# Side-chain swaps in an antibody Fv against F1RD40

The target was the protein with UniProt accession F1RD40, possibly just one domain of it. Its site combined helices, strands and loops, with several lysines, an acidic pair and a small hydrophobic patch.

Target sequence: FNISVQSGYEAISQELCVVTCLKDLTSVVDIKTSSRPAMIGSLTDGSTETFWESGDEDKNKTKSITISCVKGINASYVSVHVDNSRDIGNKVTSMIFLCGKAVEDLCRIKQIDLDSRHMGWVTSELPGGDHHVIKIELKGPENTLRVRQVKVLGWKEGESIKIAGQISASVAQQKNCEA

Starting Fv: VH: QVQLVQSGAEVKKPGASVKVSCKASGYTFTSYDIHWVRQATGQGLEWMGFMNPYSGDTYYAQKFQGRVTMTRNTSISTAYMELSSLRSEDTAVYYCAREGFDYTYFDYWGQGTTVTVSS VL: QSVLTQPPSVSAAPGQKVTISCSGSSSNIWIKYVHWYQQLPGTAPKLLIYDNNQRPSGIPDRFSGSKSGTSATLGITGLQTGDEADYYCGTWDSSLSQGVVFGGGTKLTVL

Structure prediction before any mutation:
Amino acid sequence: FNISVQSGYEAISQELCVVTCLKDLTSVVDIKTSSRPAMIGSLTDGSTETFWESGDEDKNKTKSITISCVKGINASYVSVHVDNSRDIGNKVTSMIFLCGKAVEDLCRIKQIDLDSRHMGWVTSELPGGDHHVIKIELKGPENTLRVRQVKVLGWKEGESIKIAGQISASVAQQKNCEA
Amino acid sequence: QVQLVQSGAEVKKPGASVKVSCKASGYTFTSYDIHWVRQATGQGLEWMGFMNPYSGDTYYAQKFQGRVTMTRNTSISTAYMELSSLRSEDTAVYYCAREGFDYTYFDYWGQGTTVTVSS
Amino acid sequence: QSVLTQPPSVSAAPGQKVTISCSGSSSNIWIKYVHWYQQLPGTAPKLLIYDNNQRPSGIPDRFSGSKSGTSATLGITGLQTGDEADYYCGTWDSSLSQGVVFGGGTKLTVL
Repeated sequence: FNISVQSGYEAISQELCVVTCLKDLTSVVDIKTSSRPAMIGSLTDGSTETFWESGDEDKNKTKSITISCVKGINASYVSVHVDNSRDIGNKVTSMIFLCGKAVEDLCRIKQIDLDSRHMGWVTSELPGGDHHVIKIELKGPENTLRVRQVKVLGWKEGESIKIAGQISASVAQQKNCEA
Repeated sequence: QVQLVQSGAEVKKPGASVKVSCKASGYTFTSYDIHWVRQATGQGLEWMGFMNPYSGDTYYAQKFQGRVTMTRNTSISTAYMELSSLRSEDTAVYYCAREGFDYTYFDYWGQGTTVTVSS
Repeated sequence: QSVLTQPPSVSAAPGQKVTISCSGSSSNIWIKYVHWYQQLPGTAPKLLIYDNNQRPSGIPDRFSGSKSGTSATLGITGLQTGDEADYYCGTWDSSLSQGVVFGGGTKLTVL
């Protein structure tokens, strides 16, 4: 937590215990969907009662959500909420997480498979480094699928750095996107 | 560098078929769907359908169902559109177009192939 | 008859600005991304605006796009004689036919 504010050792604060506090960055990233962009608001409204449903303009393509970060925004985790128990005809049974500096440079981070009754959040840690694009590829057994929320957790450069131990901050930042 | 180069103009009689080719270069051919769009003289653009070059899967506009066939040869990065049972109203310029990476927009177009159907 | 409605023509003097409208419905413009294409005389169409308001590389910022409800608008400022062309909006339509639809096109004349 915020040790530099609450400590009686403020004379050592110039060494500055740098802490990267994870924040919900969802409102400051750009989110696009492969289809039905008018429904994107359902992904970010804080409600698991609303949904984005994929549309017929996806055709045979993989359905996806793409998140773009401006310079200075560092995403550490991305979380996706699905509810296969309610969305019986629109299930999501697999998610592939990709990241990179641009859409052309995406590398696959992780695949998470979900059973047909999964309800809840699916979270991927993102590798450290300077990535600007996160893509989530979604698969299911039906022609359409539903996602009910997306959240991005991370930190902004130049915002308050609150905790002890630059050691902790430096270690946490150094993962790269791997193929 | 992305280029779509189409075959040359065709003159056909009613009832015949025409096959137009579209050779792609400067990108990975199998990664982007190819659409076909036509334009009769003095008219607007009319979408005919698309073909996925990786799988060969197709989707045809309802108006052309049963008369159009879209194929490809991945070894030479070439897409094809064949239109059968030609009528005079099929006289148009036919374009191939590459679909964008993340949505259905057409970021590169071929130069067009004029098909004239006359007796 | 076009699913998307555009004015048949617009005109303005060099240096002025013009807008071109594209009216659709809840099955297309309202729920889908809208794209704009420029077709210079005797040439193939060229992507001008994609995803409502995004410019591809090489398109100057005097071209802009916007969308409100079931209507989309292409804006062109600082008109040049080289802007004389036909302009088409395009999007995916989810109605009975399901597929890509274009507006009827707007001929821009720079006087």

Binder residues are always marked heavy or light, and all others belong to the target. Numbering runs sequentially along each chain and follows no antibody scheme. All structures and effects came from computation, with nothing measured at the bench. Each step was compared with the baseline, meaning the best design up to that point.

## 1. Heavy D57->I and light I31->Y

Heavy D57->I and light I31->Y together were strongly disfavored by the calculation. Heavy D57 in CDR-H2 had only grazed target N60, while light I31 in CDR-L1 had rested against R36 and A38. The variant could not be placed reliably on the target, so contacts offered no explanation, and neither swap could be blamed alone. Both were dropped.

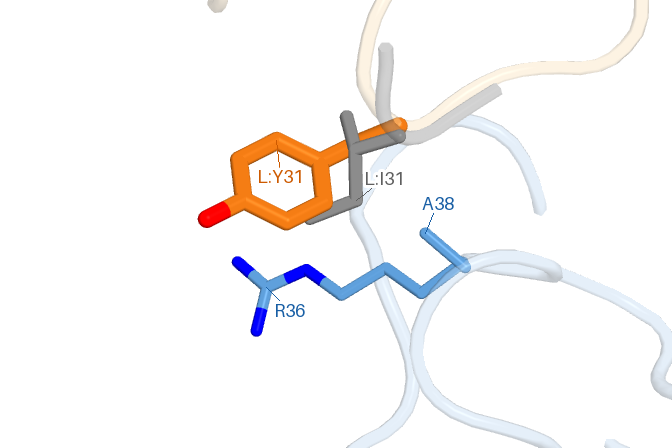
Light I31->Y is shown with the old side chain in gray, the new one in orange, and target R36 and A38 in blue. In every panel, a dashed line is a polar contact in that particular model; the text goes by what most predictions agree on, which may be fewer bonds.

## 2. Light Q54->S

Light Q54->S was predicted to strengthen binding and entered the baseline. The CDR-L2 glutamine had scarcely met target K32, whereas serine hydrogen-bonded to it. A short hydroxyl side chain may have been easier to position against the lysine than a long, flexible amide.

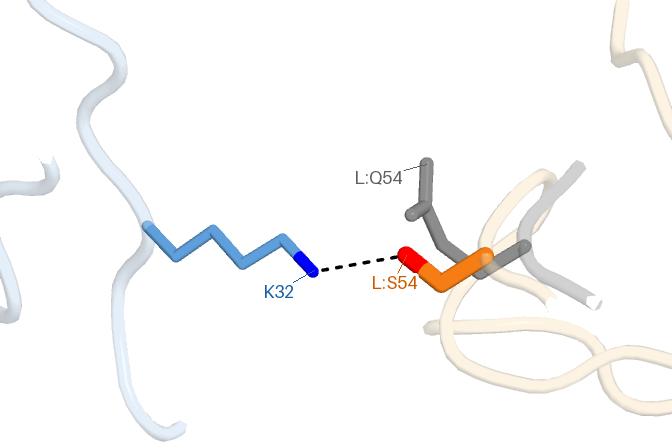
Light Q54->S is shown beside target K32.

## 3. Heavy T104->Q

Computed binding stayed about level with heavy T104->Q, so threonine remained. Glutamine kept this CDR-H3 position's hydrogen bond to the backbone of target E57 and also packed against that residue. Meanwhile, heavy D33 moved its salt bridge from K59 to K61, and heavy G100 lost its backbone hydrogen bond to K61. The gains and losses may have canceled.

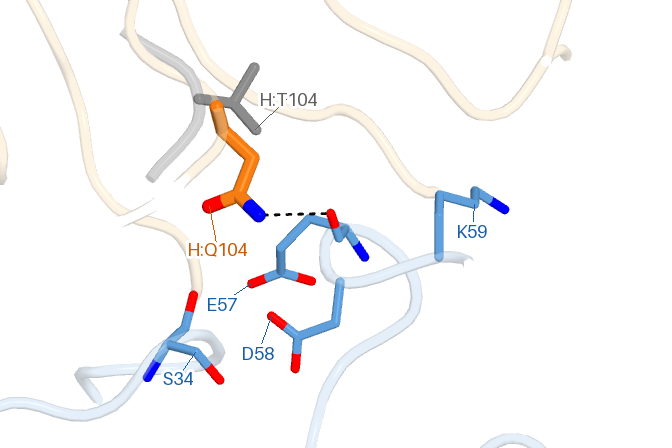
Heavy T104->Q is shown with target S34, E57, D58 and K59.

## 4. Light W92->Y

Light W92->Y was predicted to weaken binding greatly and was discarded. The CDR-L3 tryptophan had hydrogen-bonded to target D56 and lain across D56, E57 and K59. With tyrosine, no trustworthy model of the complex emerged. Tyrosine can also donate a hydrogen bond, but its smaller ring and differently placed donor probably could not do both jobs.

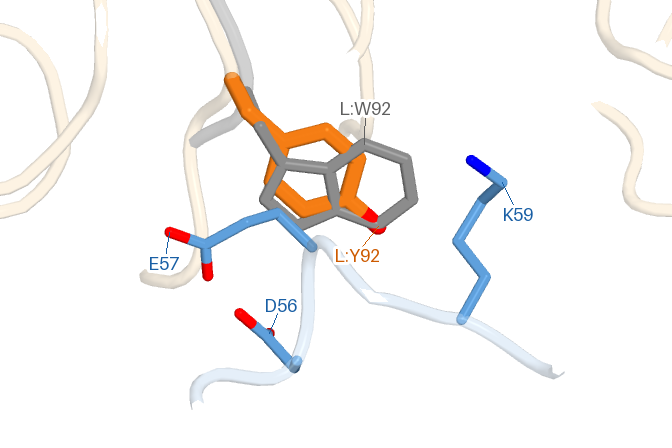
Light W92->Y is shown with target D56, E57 and K59.

## 5. Heavy T104->S

With heavy T104->S, computed binding went down, and the baseline stood. Serine lost the hydrogen bond to the target E57 backbone and hardly reached that residue, while heavy D33, heavy F50 and heavy E99 lost contacts with K59. Threonine's methyl group may have helped orient its hydroxyl.

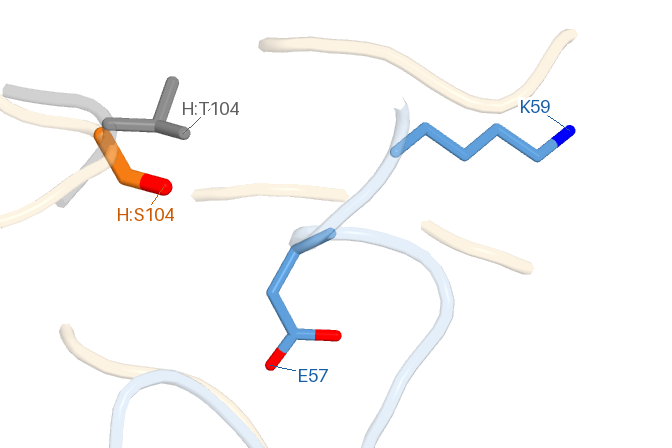
Heavy T104->S is shown near target E57 and K59.

## 6. Heavy T104->P

The calculation favored heavy T104->P, which was carried forward. Proline packed against target E57 in place of the hydrogen bond. Backbone hydrogen bonds from heavy G100 and heavy F101 to K61 disappeared, but heavy F101 gained one to target K32 and packed against K135, while heavy D102 hydrogen-bonded to S64.

Serine had also given up the E57 bond, with the opposite outcome. The likely difference was that proline's ring restrained CDR-H3 in a shape that suited its neighbors.

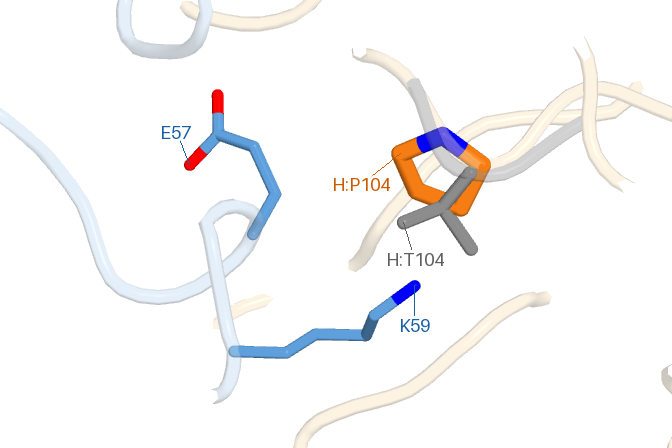
Heavy T104->P is shown near target E57 and K59.

## 7. Heavy F50->W

Heavy F50->W was predicted to be harmless but no real help, and was not kept. The CDR-H2 phenylalanine had leaned on target K59. Tryptophan covered both K59 and N60, and heavy N52 and heavy D57 gained hydrogen bonds to N60. However, the CDR-H3 contacts with target K32, S64 and K135 from step 6 vanished, perhaps offsetting the gain.

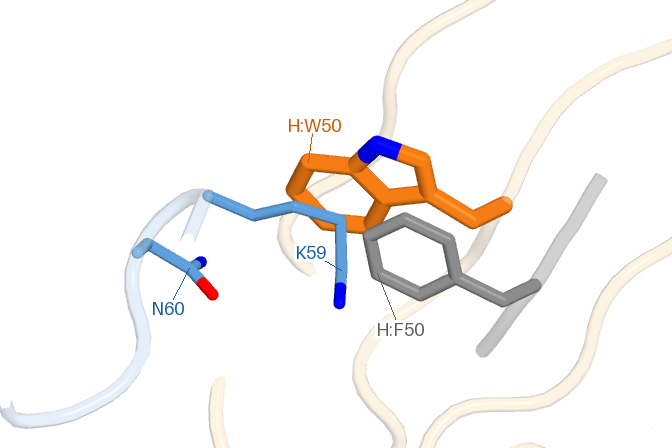
Heavy F50->W is shown with target K59 and N60.

## 8. Light Q98->Y

Light Q98->Y was predicted to be harmful, so glutamine stayed. Both residues packed against target D56 from CDR-L3, so the local contact explained little. Contacts appeared elsewhere with target K32 and M39, but those that heavy F101 and heavy D102 had gained in step 6 were lost. The bulkier ring may have disturbed the fit indirectly.

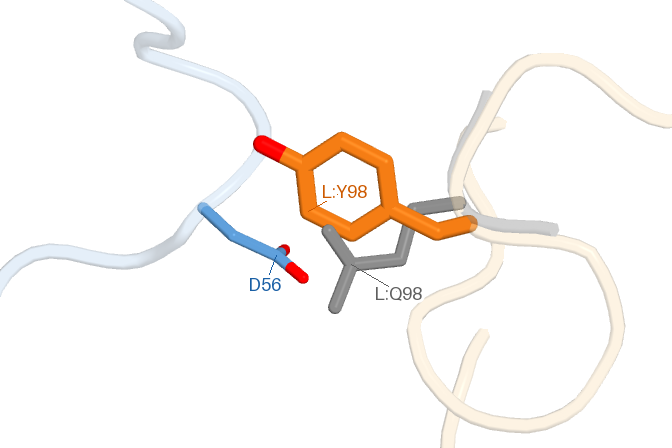
Light Q98->Y is shown beside target D56.

## 9. Heavy F50->Y

Computed binding fell with heavy F50->Y, which was set aside. Tyrosine lay against target K59 as phenylalanine had. Light I31 reached M39 and light Q98 hydrogen-bonded to D56, but the step 6 contacts of heavy F101 and heavy D102 were lost again. Unlike tryptophan, tyrosine added no packing on N60, which might explain why it fared worse.

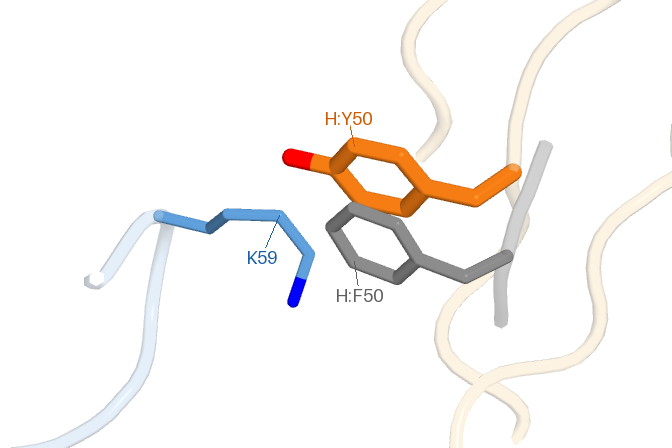
Heavy F50->Y is shown beside target K59.

## 10. Heavy F50->V

Heavy F50->V was disfavored by the calculation, leaving the baseline unchanged. Valine lost target K59 and only brushed N60. Although heavy N52 gained contacts with N60 and heavy Y59 with K59, the salt bridges from heavy D33 and heavy E99 to K59 broke, and heavy F101 left K135. Valine was probably too short to support the lysine's hydrocarbon stem as a ring could.

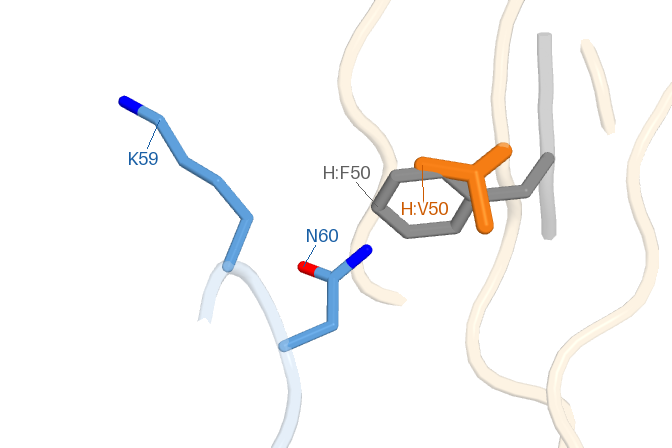
Heavy F50->V is shown with target K59 and N60.

## 11. Light I31->T

Light I31->T was predicted to be helpful and joined the baseline. Isoleucine had touched target R36 and A38, while the smaller, more polar threonine kept only A38. Light K32 lost its salt bridge to D56 but also no longer sat close to the positive R36. Relief of that repulsion plausibly outweighed the lost contacts.

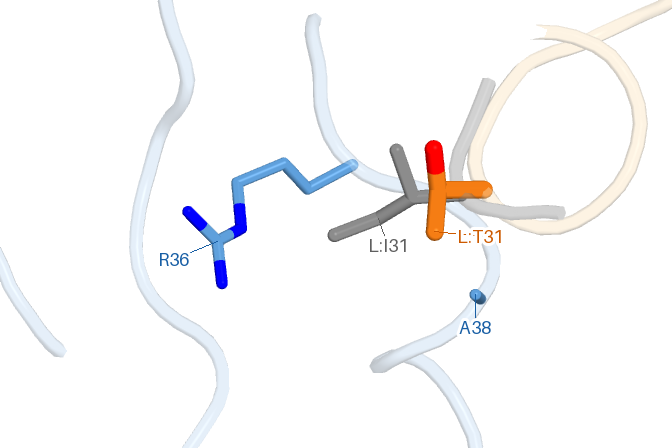
Light I31->T is shown with target R36 and A38.

## 12. Heavy Y103->S and light K32->Y

Pairing heavy Y103->S with light K32->Y sent computed binding sharply down, and neither swap was kept. Heavy Y103 in CDR-H3 had packed against target S34 and E57 and hydrogen-bonded to E57, whereas serine merely skimmed S34. At light position 32 in CDR-L1, both residues packed against E57.

The Fv shifted, with CDR-H3 bonding to K61 again and heavy F101 losing contacts with target K32, T66 and V103. Removing the heavy-chain ring was a plausible cause, but the swaps were not tested separately.

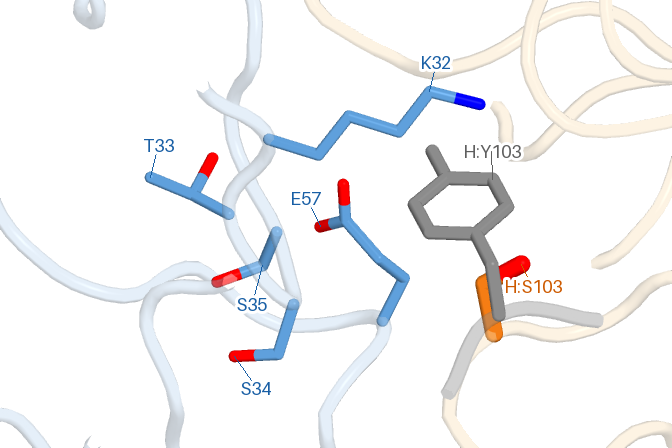
Heavy Y103->S is shown with target K32, T33, S34, S35 and E57.

## 13. Heavy F101->H

Heavy F101->H was predicted to be very harmful and was rejected. This CDR-H3 phenylalanine had nestled among target T66, V103, L106 and K135. Histidine kept V103 and K135 and even hydrogen-bonded to the latter, but lost T66, L106 and the backbone bond to target K32. Light K32 also returned close to R36. The largely nonpolar patch seemed to suit a larger, greasier ring.

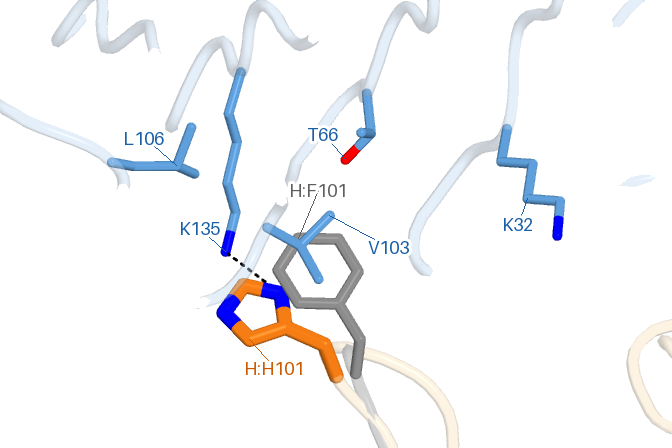
Heavy F101->H is shown among target K32, T66, V103, L106 and K135.

## 14. Light S94->K

The calculation strongly disfavored light S94->K, so serine was retained. It had hydrogen-bonded to target D56 from CDR-L3. Lysine lost that bond and put a positive charge near R36. Light K32 regained its D56 salt bridge but also approached R36, and heavy F101 lost contacts with target K32, T66 and L106. Crowded positive charges probably unsettled the wider interface.

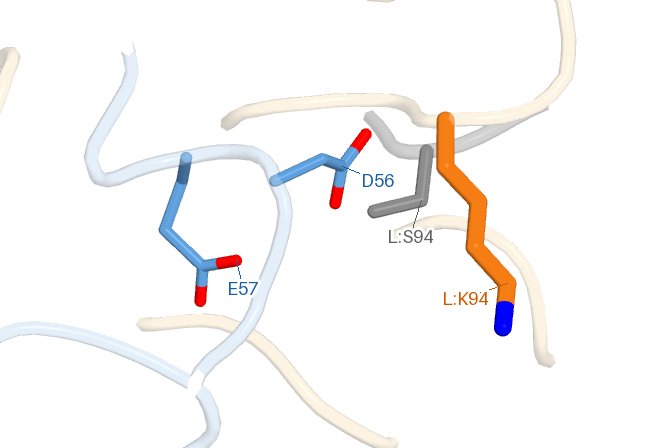
Light S94->K is shown with target D56 and E57.

## The best design and what the target wants

The best design was the baseline from step 11, carrying heavy T104->P, light I31->T and light Q54->S. Its predicted binding was far better than that of the start, and its interface was modelled with confidence.

Final Fv: VH: QVQLVQSGAEVKKPGASVKVSCKASGYTFTSYDIHWVRQATGQGLEWMGFMNPYSGDTYYAQKFQGRVTMTRNTSISTAYMELSSLRSEDTAVYYCAREGFDYPYFDYWGQGTTVTVSS VL: QSVLTQPPSVSAAPGQKVTISCSGSSSNIWTKYVHWYQQLPGTAPKLLIYDNNSRPSGIPDRFSGSKSGTSATLGITGLQTGDEADYYCGTWDSSLSQGVVFGGGTKLTVL

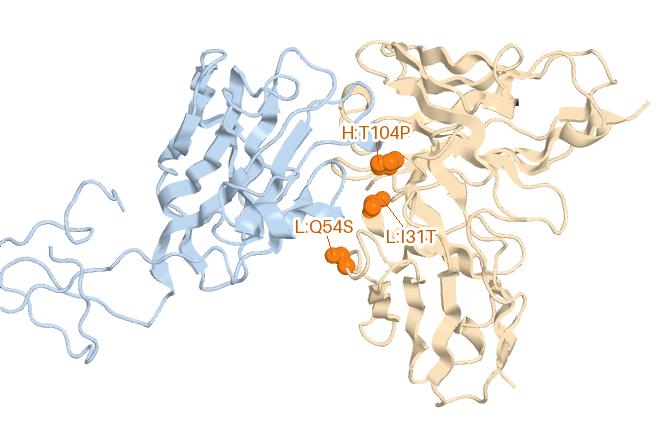
The whole final complex is shown with the target in pale blue, the binder in pale orange, and side chains that differ from the start as orange spheres.

The predictions favored an interface built on aromatic rings: heavy F101 on the patch around target V103 and L106, light W92 across D56, E57 and K59, and probably heavy Y103 against S34 and E57. Heavy position 50 did best with phenylalanine or tryptophan against K59.

Around these, acidic side chains met target lysines in the model, although none was varied: heavy D33 and heavy E99 with K61, heavy D102 with K135, and light D51 with target K32. The calculation also preferred proline at heavy 104 and small hydroxyl residues at light 31, 54 and 94, though the light S54 hydrogen bond was not among the final contacts.

The swaps to avoid, by these predictions, were those that shrank the main rings, added positive charge near target R36, or pulled heavy F101 and heavy D102 from their partners without enough in return.